The target is a fungal peptidase A1 domain-containing protein.

Target sequence: MKLALAAVIALLTLESVQAQNIPYPADNRAVTYIASVGIGSPPTYYDLIIDTGSSNTWIGANKAYVRTSTSQKTADSVSENNIRVEYGSGSFDGAEYIDKVTLASNLVLSEQSIGVASTSKGFNDVDGILGLGPTNLTLGTLSPDTNSAVPTVVDNLFAQRTIGADVFGVSFEPITNSSGTQVNGEISFGGTDSSKFTGNITYTPITTTSPASDYWGIDASLTYGSDAILSTTAGIVDSGTTLLLLATDAFNKFQSATGGVHDEATGLLSLNSTQFDNMKSLFVNINGVPFELTPNALIWPRILNTAIGGTAGNIYLIVRDNGANRGSGLDFILGQVFMERFYTVFDNGNKQVGFATTTFTTATTN

Starting minibinder sequence: MTDRDFPYEVVEAGDETGEETVVGLRNRETGEVEYVEVPTKFVWVLRMQKSPRTAKFFLRNMLEEARERLRRR

Backbone model:
Amino acid sequence: MKLALAAVIALLTLESVQAQNIPYPADNRAVTYIASVGIGSPPTYYDLIIDTGSSNTWIGANKAYVRTSTSQKTADSVSENNIRVEYGSGSFDGAEYIDKVTLASNLVLSEQSIGVASTSKGFNDVDGILGLGPTNLTLGTLSPDTNSAVPTVVDNLFAQRTIGADVFGVSFEPITNSSGTQVNGEISFGGTDSSKFTGNITYTPITTTSPASDYWGIDASLTYGSDAILSTTAGIVDSGTTLLLLATDAFNKFQSATGGVHDEATGLLSLNSTQFDNMKSLFVNINGVPFELTPNALIWPRILNTAIGGTAGNIYLIVRDNGANRGSGLDFILGQVFMERFYTVFDNGNKQVGFATTTFTTATTN
Amino acid sequence: MTDRDFPYEVVEAGDETGEETVVGLRNRETGEVEYVEVPTKFVWVLRMQKSPRTAKFFLRNMLEEARERLRRR
Repeated sequence: MKLALAAVIALLTLESVQAQNIPYPADNRAVTYIASVGIGSPPTYYDLIIDTGSSNTWIGANKAYVRTSTSQKTADSVSENNIRVEYGSGSFDGAEYIDKVTLASNLVLSEQSIGVASTSKGFNDVDGILGLGPTNLTLGTLSPDTNSAVPTVVDNLFAQRTIGADVFGVSFEPITNSSGTQVNGEISFGGTDSSKFTGNITYTPITTTSPASDYWGIDASLTYGSDAILSTTAGIVDSGTTLLLLATDAFNKFQSATGGVHDEATGLLSLNSTQFDNMKSLFVNINGVPFELTPNALIWPRILNTAIGGTAGNIYLIVRDNGANRGSGLDFILGQVFMERFYTVFDNGNKQVGFATTTFTTATTN
Repeated sequence: MTDRDFPYEVVEAGDETGEETVVGLRNRETGEVEYVEVPTKFVWVLRMQKSPRTAKFFLRNMLEEARERLRRR
């Protein structure tokens, strides 16, 4: 009788965790990861950038918004207007709607607030953004009400009880084909997917340092080999940034230590083969645990050199400066290239970020 | 820095091959465009961002540098 009751309790616990831990595929497109998101009834599917560094979900960059009976206009103005140059990074202006969002048959949001762009810049070949940053990053995006936040898809999945915790995990992998697109990623809504990481997850609280504290922000230090590059400071985990970015003074130390030389065609540092053979690892030290970016993790995948305007056979580094010396309150960005080597957990419920090694942490395919 | 304090948007970026790049800043209130040199690294970091909110942070850094350079002329 006790074993039968314990088995029933264990089964109920397993079913609850599996029902709340719902996997969702992601497509590696070299410089970004893409989710296919259905909107409306019947859904029209939009290719959206997976972005942990912003929190508005919006569409209309390329594929026009198709309104159906589930569409409800809620505001005349929403924007995240950053820059208006031909090659500038993402901005949009438009109107806010509520609509049905379908991520998968078991991941349906009946009423999700989305932005619909009338103008946008910096979003070639994608339809918009799936914003997975902390909810507070939406503040100031609506007008005239600049003080209201917009719930994310994860917030709404939790609120409607589709998932049991306001948390998601992300598994990215290095791209290994020359086509520049590979469905190899996963978002795990409501929990972690233990098939996607190795060892234990190391958690760290969200930093208190502004403005990183409004993001999935953490405190960390960086060392190159045994050399200090960046003493403990605040930075963010941002899937919407391709590269690993460092404060300028830390970047200069890294550049000097590696011998990297600016390559005008790619905008990256380049190395010769002797310099690469002599590289050490770059460690991201989080809550007392070193997360190792091996020399292979620090270069652009060579099979994709021509996709970024580079030369086949050349070696390009994926570490760049962020434009300011340390002390800005956002001194590093762990971008897509970091997330391809480490499993990440974004836990709004407990205000923490988690990191684990994967079977790709020490891959040598770049 | 807020839009009220510095109501400019970047409308042009010049040749990015040097250490500094000329950027064109339109005043949203007047429509006039001013040109200023900023370190090219600011433009590169913006071009590498896919995240609108993260890009907004770096845009603010570039605009602060541009404001300081305009004040010194």

All structures and binding effects described here are computed, not measured.

## Trial 1: E9D/V10E

When E9D/V10E is introduced, the predicted complex is far weaker than that of the reference, the best design so far (here, the starting sequence). In the reference, binder E9 forms a salt bridge with target R84, while its strand neighbour V10 rests against target I83 and V85. Aspartate shortens the acid's reach and glutamate puts charge against a nonpolar patch, so either could be responsible.

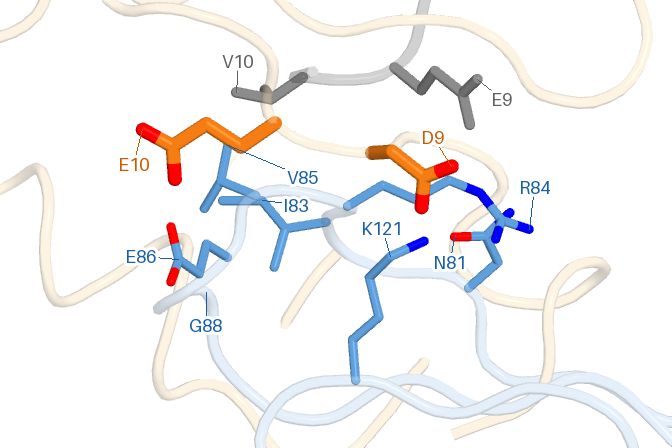
E9D/V10E overlaid on the reference pose near target I83, R84 and V85, with old side chains gray, new ones orange and target residues blue. These views use one predicted model apiece and draw its polar contacts as dashes; the text counts only contacts that most of the models share.

## Trial 2: K41R/L59P

K41R/L59P greatly reduces predicted target engagement. Binder K41, in the first helix, hydrogen-bonds to target T248, and L59, in the second, contacts target N82 and I83. Arginine preserves the charge, whereas proline tends to break helices and is the likelier cause.

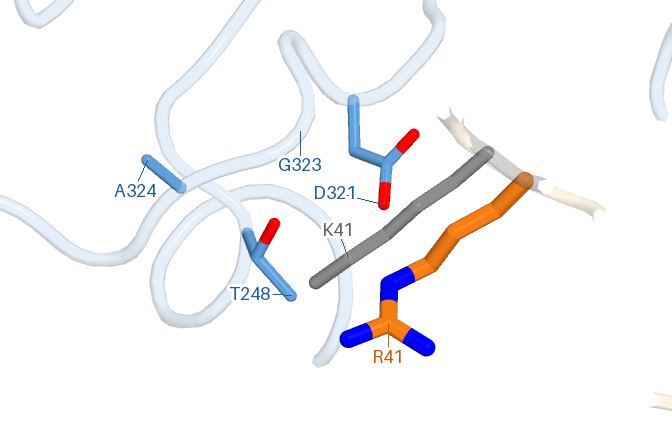
K41R overlaid on the reference pose near target T248, D321 and G323.

## Trial 3: W44E/S51V

W44E/S51V carries a large predicted loss of affinity. Binder W44 lies against target H262 and R320, while the loop residue S51 hydrogen-bonds to target D51 and the G53 backbone. The variant cannot be placed reliably, plausibly because it gives up both a broad aromatic surface and a snugly held hydroxyl.

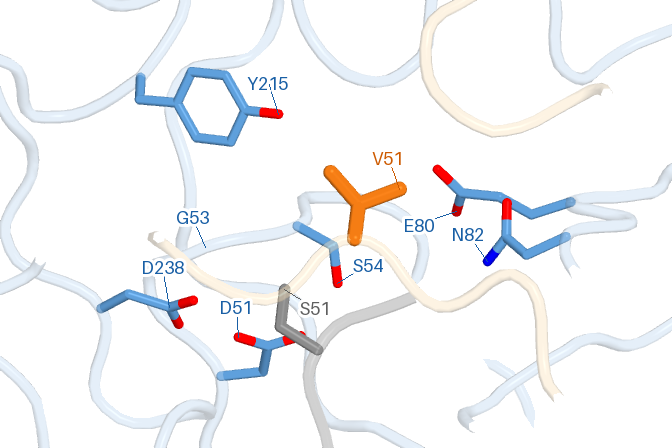
S51V overlaid on the reference pose near target D51, G53 and D238.

## Trial 4: P52Q/F58V

With P52Q/F58V included, the binder is expected to underperform the reference. Binder P52 begins the second helix against target E80 and I129, and F58 nestles among target L245, N322 and I333. Glutamine lacks proline's rigidity, and valine probably underfills the space the phenyl ring occupies.

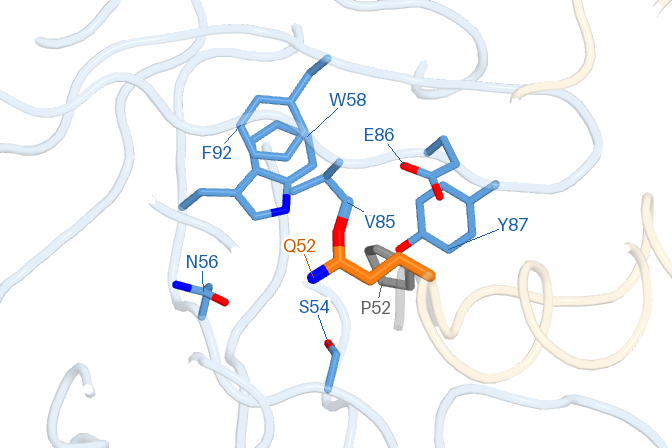
P52Q near target W58, V85 and Y87.

## Trial 5: S51Y/K56T

When S51Y/K56T is introduced, the modelled complex is much weaker. Tyrosine retains a hydroxyl but is probably too bulky for the serine's place between target G53 and G240. Threonine may also cost binder K56 its contact with target N82.

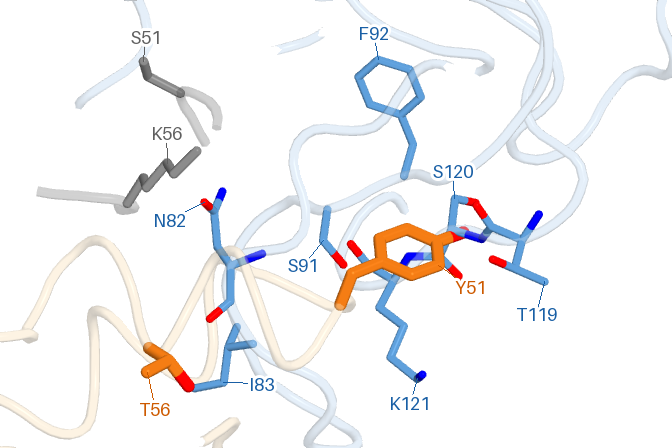
S51Y/K56T overlaid on the reference pose near target N82, I83 and F92.

## Trial 6: E12V/T17Y

The computed effect of E12V/T17Y is a steep drop in target engagement. Binder E12, on the first strand, only grazes target V85, and the loop residue T17 scarcely reaches target E264. Such marginal contacts do not explain the loss.

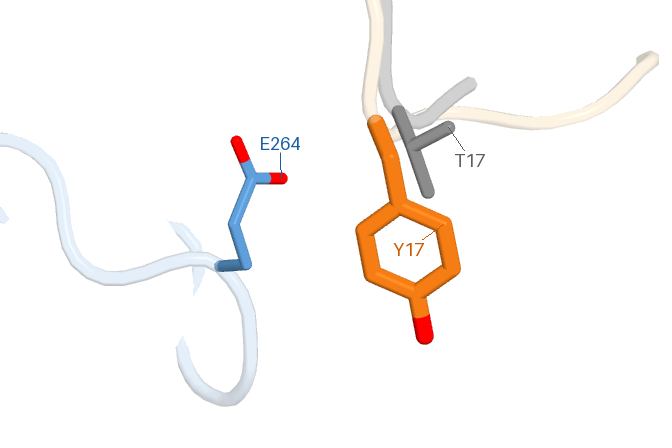
T17Y near target E264.

## Trial 7: Q49T/R53W

For Q49T/R53W, the prediction points to a large affinity loss. Binder Q49 hydrogen-bonds to target T241, while R53 lies along target S54, L137 and Y215 and pairs with the charge of target E80. Threonine may be too short to keep the hydrogen bond, and tryptophan cannot form a salt bridge.

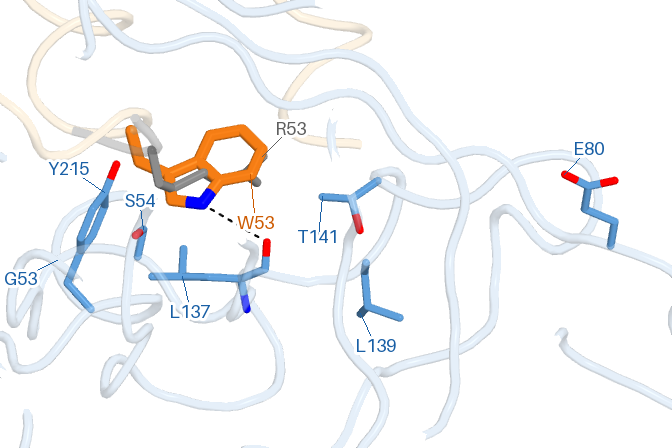
R53W near target E80, L137 and Y215.

## Trial 8: T54P/F57H

A binder carrying T54P/F57H is expected to fall far short of the reference. Binder T54 hydrogen-bonds to target D238 and the G53 backbone, and F57 covers target P211 and L330. Proline removes the hydroxyl and may distort the helix, while the more polar histidine seems a poor match for that nonpolar pair.

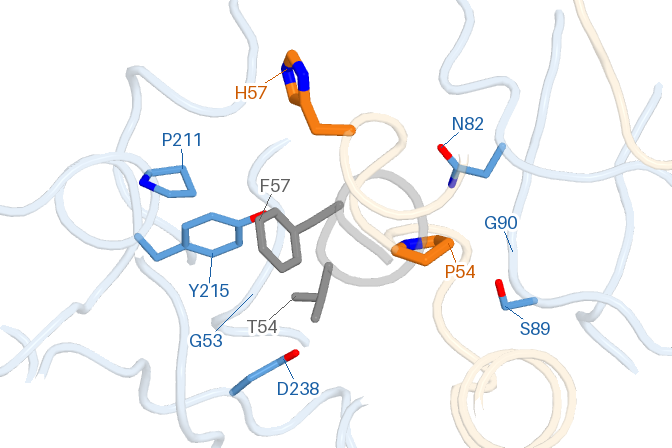
T54P/F57H overlaid on the reference pose near target G53, P211 and D238.

## Trial 9: E16P

When E16P is introduced, the predicted complex is tighter, and this variant becomes the reference. Neither residue at this binder loop position contacts the target consistently. Elsewhere, binder W44 trades contact with target R320 for T266. Proline may stiffen the loop, but the contacts offer no clear explanation.

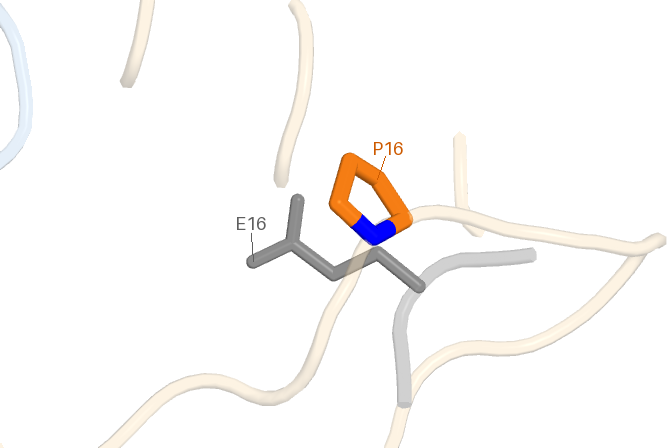
E16P, with no target residue close enough to draw.

## Trial 10: G18H/R47W

G18H/R47W sharply lowers computed engagement relative to the new reference. Binder G18 just brushes target E264, and R47 leans on target Y87. The variant has no dependable bound pose. Tryptophan may crowd the tyrosine, or the loop may need glycine's flexibility.

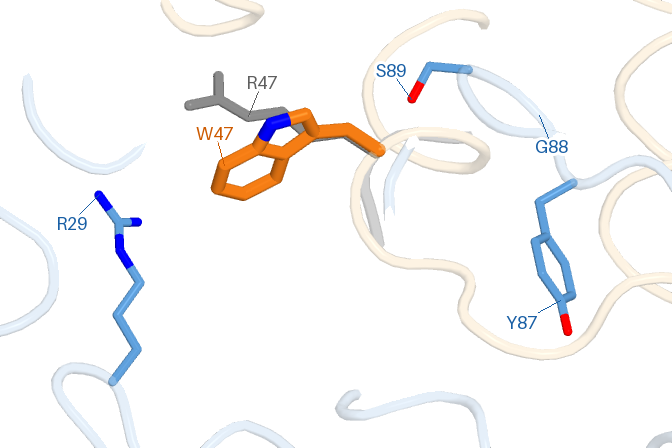
R47W near target Y87, G88 and S89.

## Trial 11: G18S

G18S alone brings a predicted loss of affinity. Serine, like glycine, makes only glancing contact with target E264, so the contacts do not account for the difference. Glycine may allow a binder loop conformation that other residues resist, which would also fit trial 10.

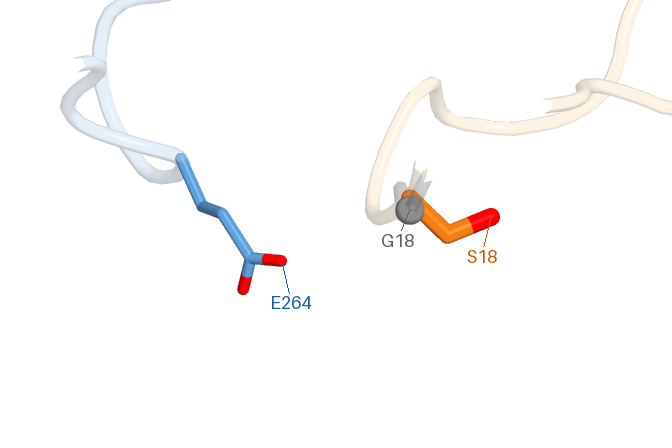
G18S near target E264.

## Trial 12: A13M/M48D

With A13M/M48D included, the binder is expected to outbind the reference by a wide margin, and both substitutions are carried forward. Binder position 48 exchanges a nonpolar contact with target L243 for a salt bridge with target R320, which binder W44 also touches again. Binder A13 contacts target Y87, whereas M13 only skims target G88 and S89. The new charge pair is a plausible source of the gain, although neither substitution is tested alone.

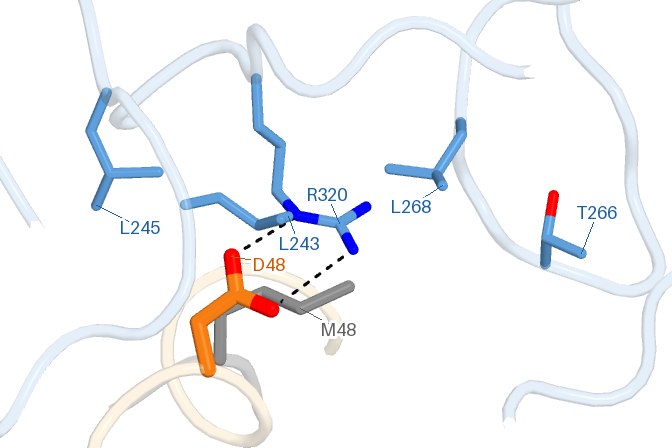
M48D near target L243, T266 and R320.

## Trial 13: R28A/L59F

When R28A/L59F is introduced, the modelled complex is weaker. Alanine removes the salt bridge between binder R28 and target E86. Binder L59 sits against target Y87 in the current reference, but phenylalanine meets target I83 instead. Either the lost charge pair or the altered packing could explain the decline.

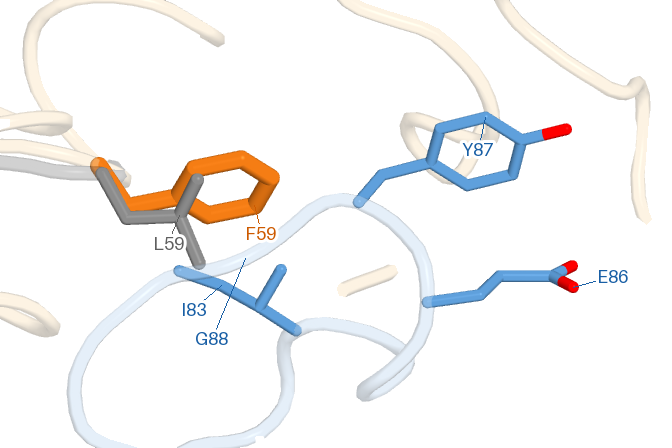
L59F near target I83, E86 and Y87.

## Trial 14: M13L/N61L

M13L/N61L improves predicted engagement, and the pair joins the reference. Both leucines turn glancing contacts into firmer packing: binder L13 against target G88 and S89, and binder L61 against target A324. Binder V10 also gains contact with target G88. Leucine may fit well over these small residues, though the two contributions cannot be separated.

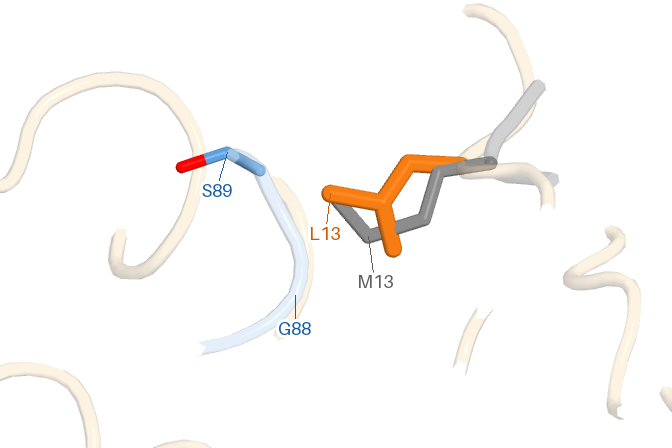
M13L near target G88 and S89.

## Trial 15: P52I/R53H

For P52I/R53H, the prediction signals lower affinity. Isoleucine leaves proline's partners, target V85 and Y87, for W58, E80 and N82, while histidine loses arginine's hydrogen bond to the target L137 backbone. The binder shifts, and its R28 no longer pairs with target E86. The new contacts apparently do not repay those lost.

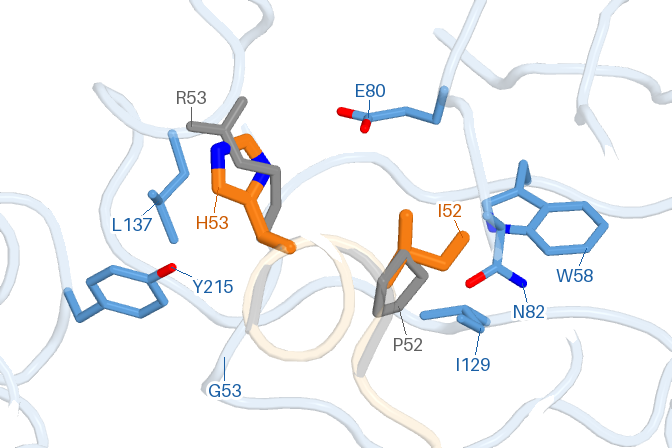
P52I/R53H near target W58, E80, L137 and Y215.

## What the predictions favor

The best design comes from trial 14. It carries A13L/E16P/M48D/N61L and is predicted to bind far better than the starting sequence.

Final sequence: MTDRDFPYEVVELGDPTGEETVVGLRNRETGEVEYVEVPTKFVWVLRDQKSPRTAKFFLRLMLEEARERLRRR

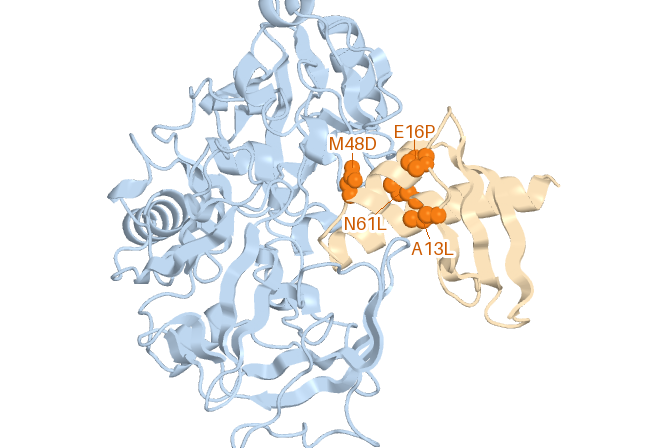
The final complex, with the target pale blue, the binder pale orange and side chains that differ from the start as orange spheres.

The modelled interface centres on binder residues 49 to 54. Because most substitutions are paired, individual preferences are inferred. The predictions favor small hydroxyl side chains at 51 and 54, facing target D51 and D238, together with glutamine at 49, proline at 52 and arginine at 53.

Around this centre, they favor aromatic residues at binder positions 44, 57 and 58, valine at 10, and leucine at 13, 59 and 61. Charges are best matched to their partners: binder E9 and D48 to target R84 and R320, and binder R28 and K41 to target E86 and D321. The binder's outlying loop fares best with proline at 16 and glycine at 18.

The changes to avoid in the binder are added bulk at 51, charge at 10, loss of the large aromatic side chains, and new prolines within the second helix.